Nanobody recognition of ribosomal protein bL21

The target is the bacterial large ribosomal subunit protein bL21: MSYAIIETGGKQYRVEVGRFYDVELLEAEPDSKLTIDKVLFANLDGDISIGQPIVDNASVEVTVLRHLKAKKVIVYKMRPKKKTRRKNGHRQPLSRIMVEAINLSGKAA

The starting nanobody, numbered sequentially along its chain, is: EVQLVESGGGVVQPGGSLRLSCVASRIFGEDNFMAWYRQTPGNQRDWLATITYEGKRFYADSVKGRFTVSRDNAKNTVYLQMNSLRPEDTALYYCRDDPYDYWGQGTLVTVSS

Modelled complex:
Amino acid sequence: MSYAIIETGGKQYRVEVGRFYDVELLEAEPDSKLTIDKVLFANLDGDISIGQPIVDNASVEVTVLRHLKAKKVIVYKMRPKKKTRRKNGHRQPLSRIMVEAINLSGKAA
Amino acid sequence: EVQLVESGGGVVQPGGSLRLSCVASRIFGEDNFMAWYRQTPGNQRDWLATITYEGKRFYADSVKGRFTVSRDNAKNTVYLQMNSLRPEDTALYYCRDDPYDYWGQGTLVTVSS
């Protein structure tokens, strides 16, 4: 299966055409089309390109579907001498994207 | 466990039409995407079309304008209307239940004169 590793929001994602992914929040509005140029690695049906650090002439076309928050994660903070527990709820802002194409110069997947 | 059953495949002449169906054994949630893929022997499965729960549609360039994906959420069913069929559309056609990694067994489409 063809795939790429992209970087957005300081995180890396392995993506395949025709699938959706939840990534760090993007500034784009829902239903916006974006091109992601930070492609670190691509495998197009066995043709491998490795970025140094970025694969030149590679891009991933996506559509932003909506913005959402990740599942709540509880973060405990402990005071060493008092043994108090504090519960912090955190939900990471995310954007759901649909991957429509992975482009490498002269090829698409 | 989820079962997906594709149907509607068959033999058709070039320029002809077929409508594929995929029935799922589960009730779809709001995060469900249904997709169609096809595979020829010795090759990977190629993505064709995806439809969101709300009905937003995405197509690979190779089928845009010829294939239409649709869904009936009340019947847990997704359709692929294939028009202007060509011999290179001959393949085993699969539906996929995303975000889960469930696949059907496929339905064979043969386009030949």

All structures and effects on binding are computed estimates that have not been tested by experiment.

The first round combines F33I, K56T and P99L, and predicted binding is essentially unchanged. In CDR1, Phe33 lies against the target's Phe20, Leu65 and Met98, whereas the smaller isoleucine reaches only Phe20. In CDR2, threonine cannot keep the salt bridge from Lys56 to the target's Asp31. Leu99 in CDR3 rests on target Phe20, as proline does. The nanobody's own Asp31 loses its salt bridges to target Arg66 and Arg96, but its Glu54 gains one to Arg66, which may partly compensate. The starting design remains the current lead.

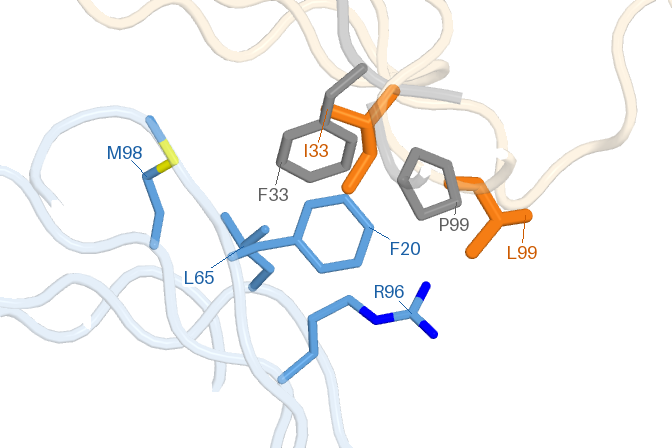
F33I and P99L near target Phe20, Leu65, Arg96 and Met98, with old side chains in gray, new ones in orange and target residues in blue. Here and below, any dashes link polar atoms that lie close in one sampled model; the text counts only contacts that most of the models share.

The second round makes P99L alone, and the variant ranks about level with the current lead. Pro99 touches the target's Phe20, while leucine here finds no lasting partner. That proline contact therefore seems to contribute little in this setting. The mutation is not kept.

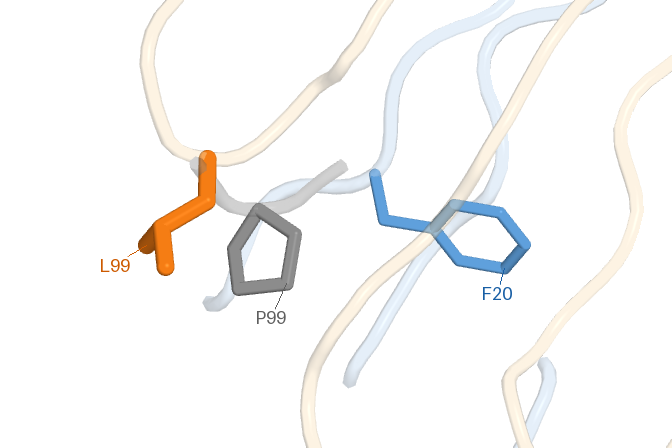
P99L beside the target's Phe20.

F33K and K56E come next, and the pair scores far below the current lead. The variant has no reliable modeled placement on the target, so only the original contacts offer clues. Lysine brings a charge to a position that faces the target's hydrophobic Phe20, Leu65 and Met98. Glutamate reverses the charge that pairs with target Asp31, potentially turning attraction into repulsion. Either could be responsible, and both are discarded.

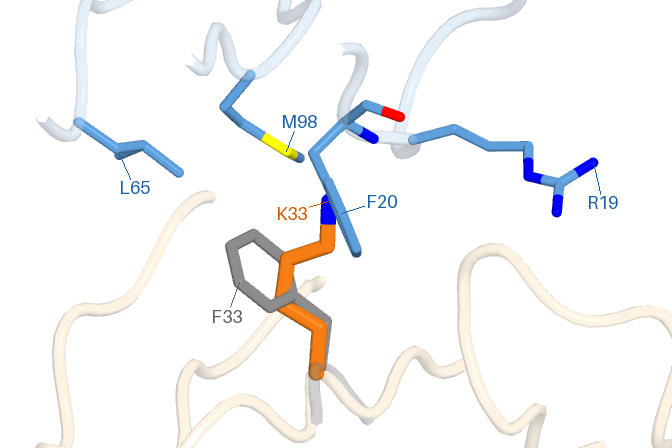
F33K, laid onto the earlier design's pose, with target Arg19, Phe20, Leu65 and Met98.

With F33I, R57T and Y100L, predicted affinity stays about the same. Ile33 again keeps target Phe20 but gives up Leu65 and Met98. Nanobody positions 57 and 100 have no persistent contact with the target before or after mutation. Elsewhere, the nanobody's Asp31 loses its salt bridge to target Arg96, and Thr50 its hydrogen bond to the backbone of target Gly18. The contacts do not explain why these losses cost so little. The starting design stays in place.

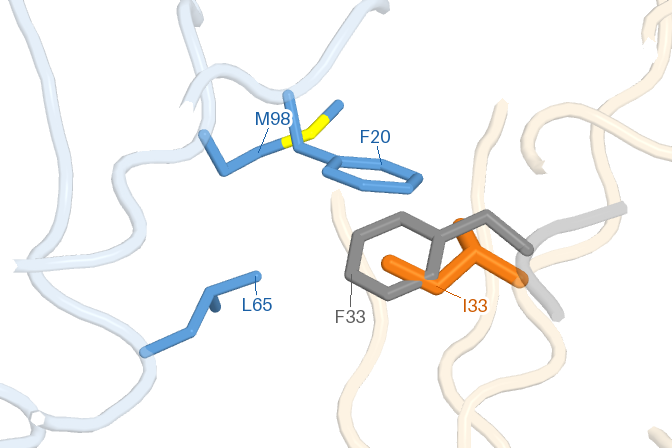
F33I with the target's Phe20, Leu65 and Met98.

The fifth round introduces D31N and D98S, and predicted binding is improved. Both mutations exchange a negative charge for a neutral polar group. In CDR1, salt bridges to target Arg66 and Arg96 give way to a hydrogen bond from Asn31 to Arg96. In CDR3, Asp98 pairs with target Arg19 and lies against Phe20, while its serine replacement hydrogen-bonds to Arg19.

New contacts also form nearby: the backbone of nanobody Pro99 hydrogen-bonds to target Arg19, and Asp101 settles against that same arginine. In the framework, Tyr37 gains contact with target Met1 as Gln44 loses a hydrogen bond to that residue's backbone. A better overall fit around Arg19 may outweigh the lost charge pairs, though neither mutation can take the credit alone. This variant becomes the current lead.

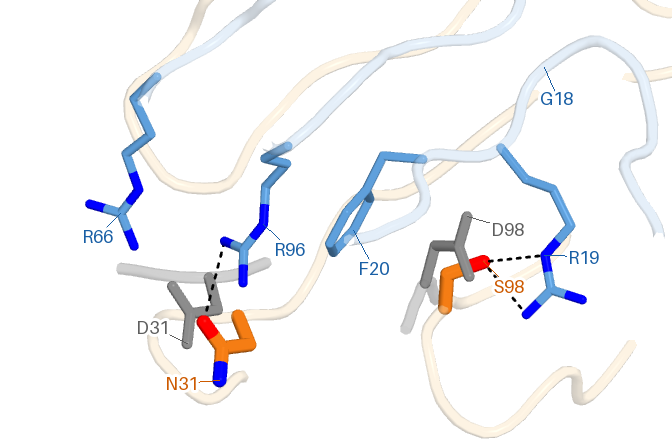
D31N and D98S with target Gly18, Arg19, Phe20, Arg66 and Arg96.

The single mutation A35L is expected to give a weaker binder. Ala35 only grazes the target's Gly18, and leucine presses against it. Although Gln44 regains its contacts with target Met1, the nanobody loses the hydrogen bonds from Tyr37 to the target's Val17 backbone and from Ser98 to Arg19, along with the packing of Trp47 on target Glu100. The larger side chain probably displaces its neighbors from the target strand. Alanine is retained.

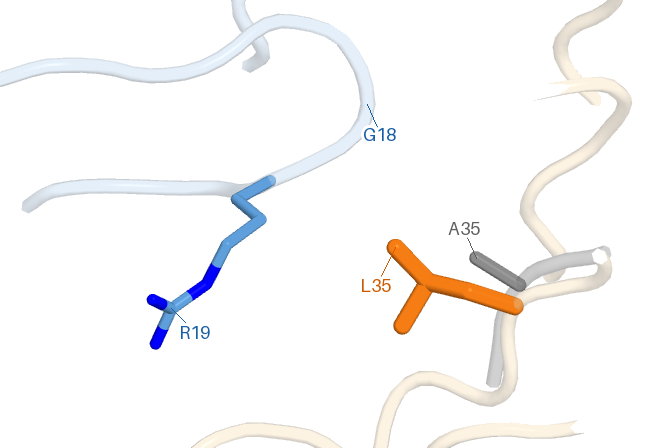
A35L next to target Gly18 and Arg19.

N31S together with D101E ranks much lower than the current lead. Serine is shorter than Asn31 and only brushes target Arg96, without the hydrogen bond. Glu101 preserves the salt bridge to target Arg19 but no longer lies against its side chain as aspartate does, and nanobody Ser98 loses its hydrogen bond to that arginine. Added contacts from Gln44 to target Met1 and from Pro99 to target Phe20 evidently do not compensate. The longer acid may disturb the fit around Arg19, but its effect cannot be separated from that of the serine. Neither is adopted.

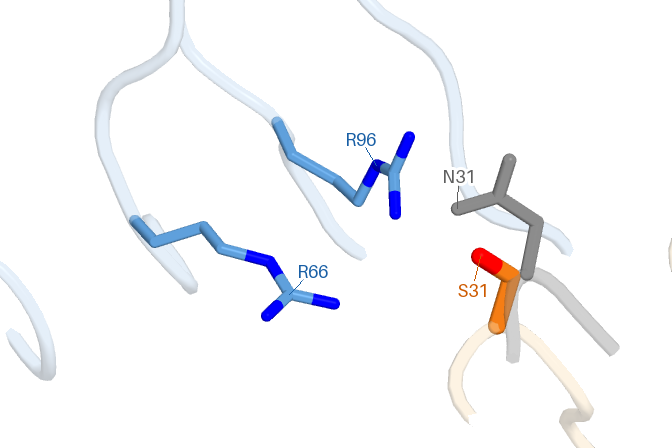
N31S with the target's Arg66 and Arg96.

Round eight combines F33G, R57T and Y100L, and the result scores above the current lead. Phe33, which in this lead lies on target Arg19 and Phe20, is replaced by a glycine that scarcely meets Phe20. Position 57 still has no stable partner, and Leu100 makes only a glancing contact with target Arg19. These contacts do not account for the gain. Glycine might relieve crowding or let CDR1 bend differently. The other two mutations appeared in the neutral fourth round, but with Ile33 and a different parent, so glycine's role is not isolated. All three pass into the new current lead.

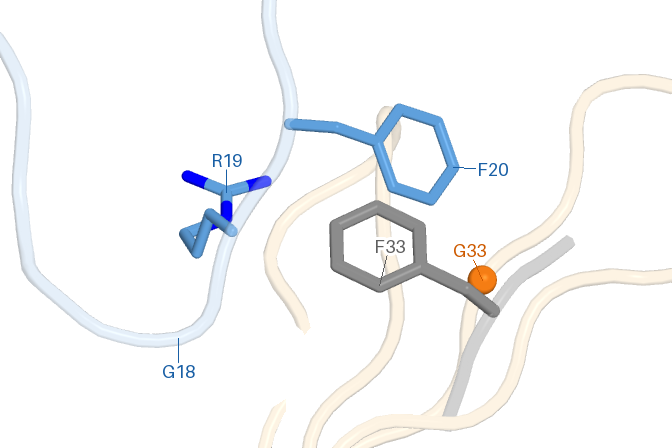
F33G with target Gly18, Arg19 and Phe20.

N31D restores the original aspartate, and predicted affinity hardly moves. The hydrogen bond from Asn31 to target Arg96 fades to a faint contact, and the starting design's salt bridges at this position do not return. Nanobody Ser98 also loses its packing on target Phe20. An acid near an arginine thus does not guarantee an ion pair, and this hydrogen bond appears dispensable. Asn31 stays.

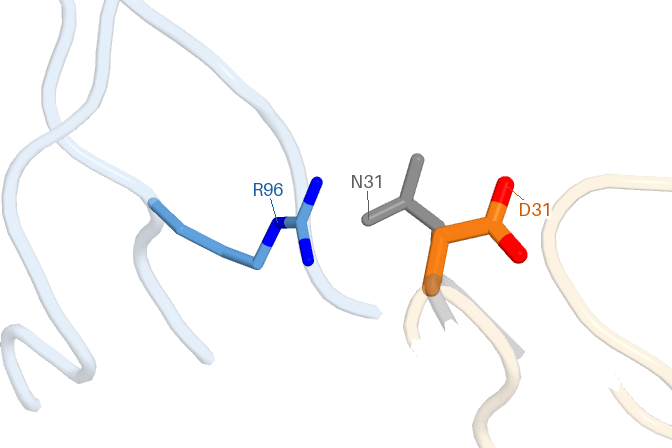
N31D beside the target's Arg96.

When N31Y and G33S are made together, predicted binding is sharply reduced. Tyr31 lies against target Arg96 in place of asparagine's hydrogen bond, and Ser33 makes fuller contact with target Phe20 than glycine does. The contacts alone do not explain so large a drop. A bulky ring at 31 or lost backbone freedom at 33 could strain CDR1, but the round cannot distinguish them. The current lead is unchanged.

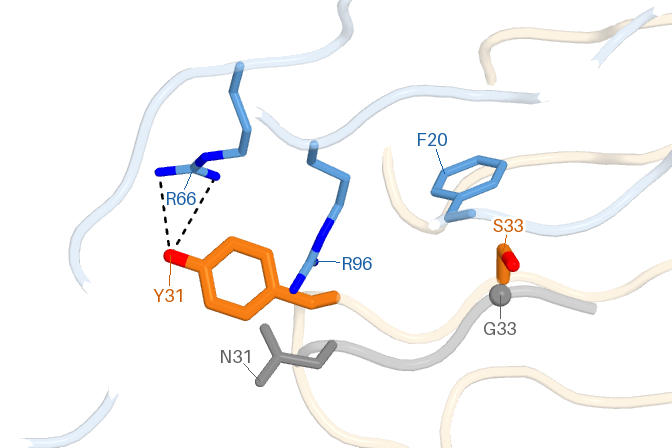
N31Y and G33S with target Phe20, Arg66 and Arg96.

A35N is expected to make a much weaker binder. Where alanine just reaches the target's Gly18, asparagine hydrogen-bonds to both the Gly18 backbone and Arg19. However, framework Tyr37 loses its hydrogen bond to the target's Val17 backbone, and Gln44 loses those to target Ser2. Leucine at 35 also breaks the Tyr37 bond, which suggests that there is little room here for a larger side chain, whether polar or hydrophobic. Ala35 is kept.

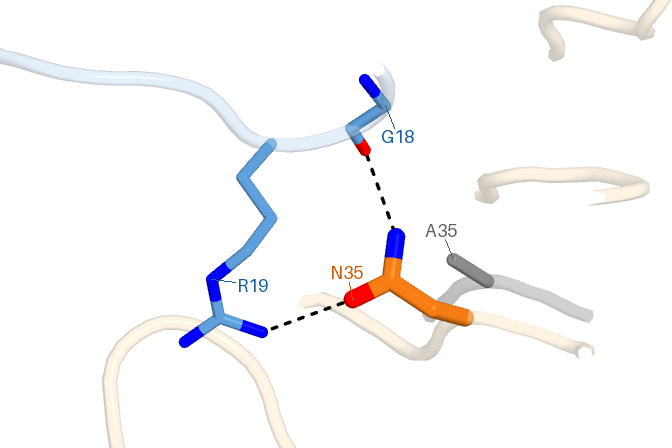
A35N next to target Gly18 and Arg19.

The twelfth round brings G33Y, R96K and D101E, and the variant ranks far lower. Unlike glycine, Tyr33 lies against target Phe20 and hydrogen-bonds to its backbone. The nanobody's Arg96 in CDR3 forms a salt bridge with target Glu16 and rests on target Arg19 despite their like charges. Lysine loses both interactions while leaving a positive charge near Arg19. Glu101 again keeps the salt bridge to that arginine without aspartate's packing.

CDR2 gains contacts with target Phe20 and Leu65, but Tyr37 lets go of target Met1 and Val17, and Asn31 loses its hydrogen bond to target Arg96. The pattern suggests a shift into a less favorable position, for which no single mutation can be blamed. None is carried forward.

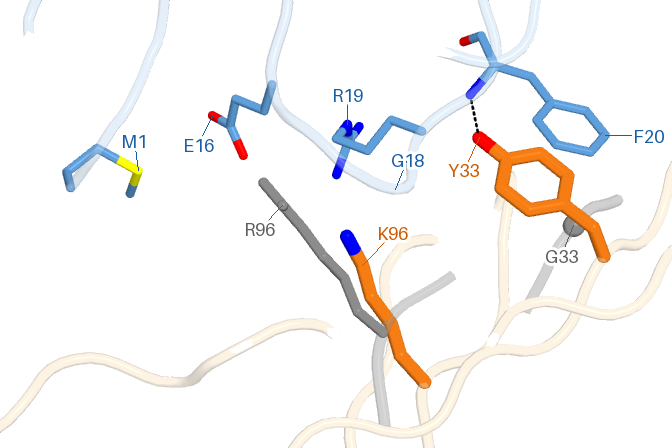
R96K and G33Y with target Met1, Glu16, Gly18, Arg19 and Phe20.

S98D leaves predicted binding about where it is. Serine hydrogen-bonds to target Arg19 and touches Phe20. Aspartate lies along Arg19, forms a salt bridge with it and hydrogen-bonds to the Phe20 backbone, while nanobody Thr50 and Thr52 gain contact with Phe20. The cost of stripping water from a charged group may offset these gains. Neither aspartate, restored singly at 31 or 98, shifts this lead appreciably, so the earlier improvement remains unassigned. Ser98 is retained.

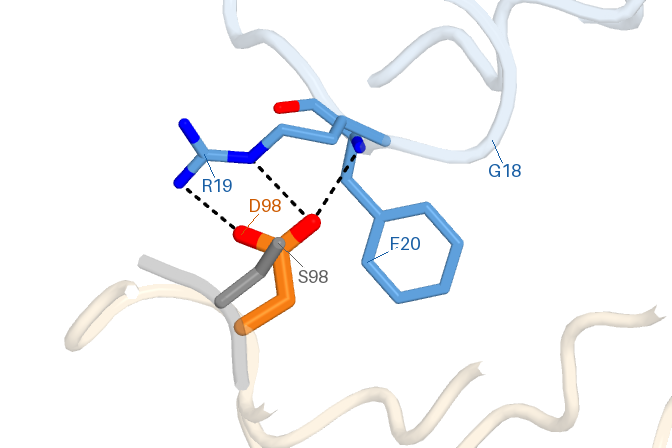
S98D with target Gly18, Arg19 and Phe20.

With D101I alone, predicted affinity is far lower. Asp101 both lies against target Arg19 and pairs with its charge. Isoleucine cannot form that salt bridge, and the variant finds no dependable modeled binding position. This isolated mutation points to aspartate as an anchor, perhaps also because it offsets the repulsion between target Arg19 and nanobody Arg96. The current lead stands.

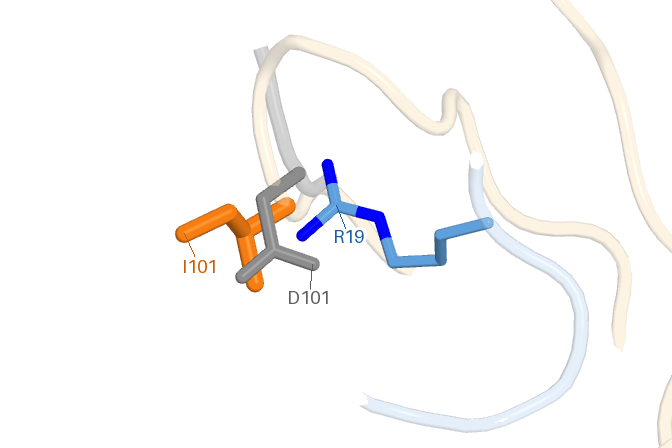
D101I, laid onto the earlier design's pose, beside target Arg19.

The combination of T50L, P99D and D101W scores far below the current lead. No trustworthy arrangement of the complex emerges. Leucine lacks the hydroxyl of Thr50, a residue that hydrogen-bonds to the target's Gly18 backbone and touches Met98. Aspartate replaces the rigid Pro99, whose backbone bonds to target Arg19, and tryptophan removes Asp101's salt bridge to that arginine. Given the result with D101I, this last loss could suffice, so little can be inferred about the other two. All three are dropped.

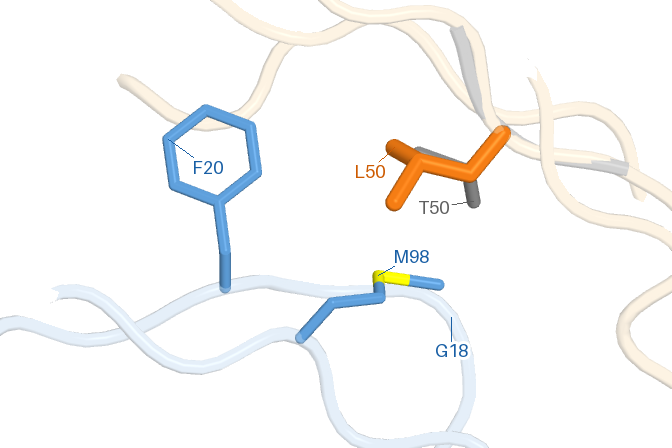
T50L, laid onto the earlier design's pose, with target Gly18, Phe20 and Met98.

P99I is expected to yield a stronger binder. Isoleucine preserves proline's backbone hydrogen bond to target Arg19 and adds hydrophobic packing on Phe20, which nanobody Thr50 now also touches. Ser98 exchanges its earlier bond to Arg19 for one made through its own backbone and gains a bond to the target's Gly18 backbone, while Asn31 releases target Arg96. Leucine at 99 gave no benefit in the starting design, so hydrophobicity alone is unlikely to be the reason. Isoleucine's branched shape, the altered surroundings or both may seat CDR3 better. The mutation is kept.

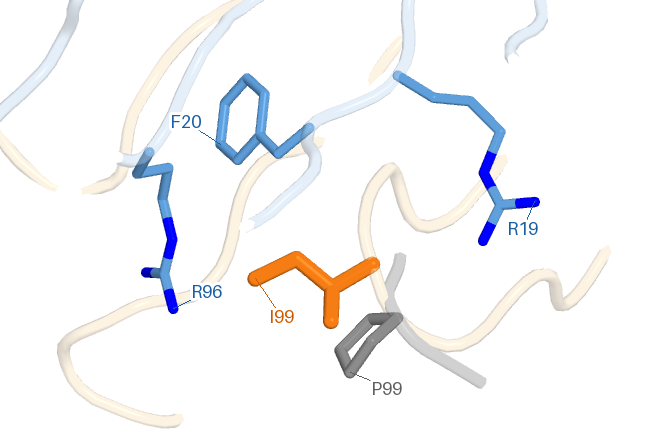
P99I with target Arg19, Phe20 and Arg96.

This variant is the best overall. It carries D31N, F33G, R57T, D98S, P99I and Y100L, has a confidently modeled interface, and ranks far above the starting design in predicted binding.

Its sequence is: EVQLVESGGGVVQPGGSLRLSCVASRIFGENNGMAWYRQTPGNQRDWLATITYEGKTFYADSVKGRFTVSRDNAKNTVYLQMNSLRPEDTALYYCRDSILDYWGQGTLVTVSS

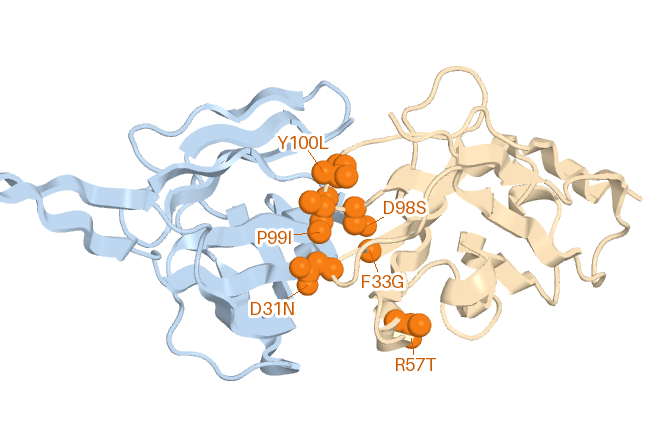
The whole final complex, with the target in pale blue, the nanobody in pale orange and side chains that differ from the start as orange spheres.

The predictions favor a binder that fits closely along the target's Val17 to Phe20, above all around Arg19. In CDR3, that means aspartate at 101 to pair with Arg19, arginine at 96 to reach target Glu16, a small polar residue at 98 to hydrogen-bond along the strand, and isoleucine at 99 against Phe20. Tyr37 and Thr50 bond to the target backbone, and Gln44 holds target Ser2. The aromatic Trp47 and Phe58 cover the surface around target Met98, while Lys56 pairs with target Asp31, although most of these supporting residues are not tested individually.

In CDR1, the predictions favor alanine at 35 and accept asparagine or aspartate at 31, near the target's Arg66 and Arg96. Glycine at 33 belongs to the best combination. The clearest things to avoid are enlarging position 35 and replacing Asp101, where even glutamate appears only in much lower-ranking variants. Combining a positive charge at 33 with a negative one at 56 is also disfavored. Added contacts are no guarantee of better predicted binding, especially when they displace existing hydrogen bonds to the target backbone.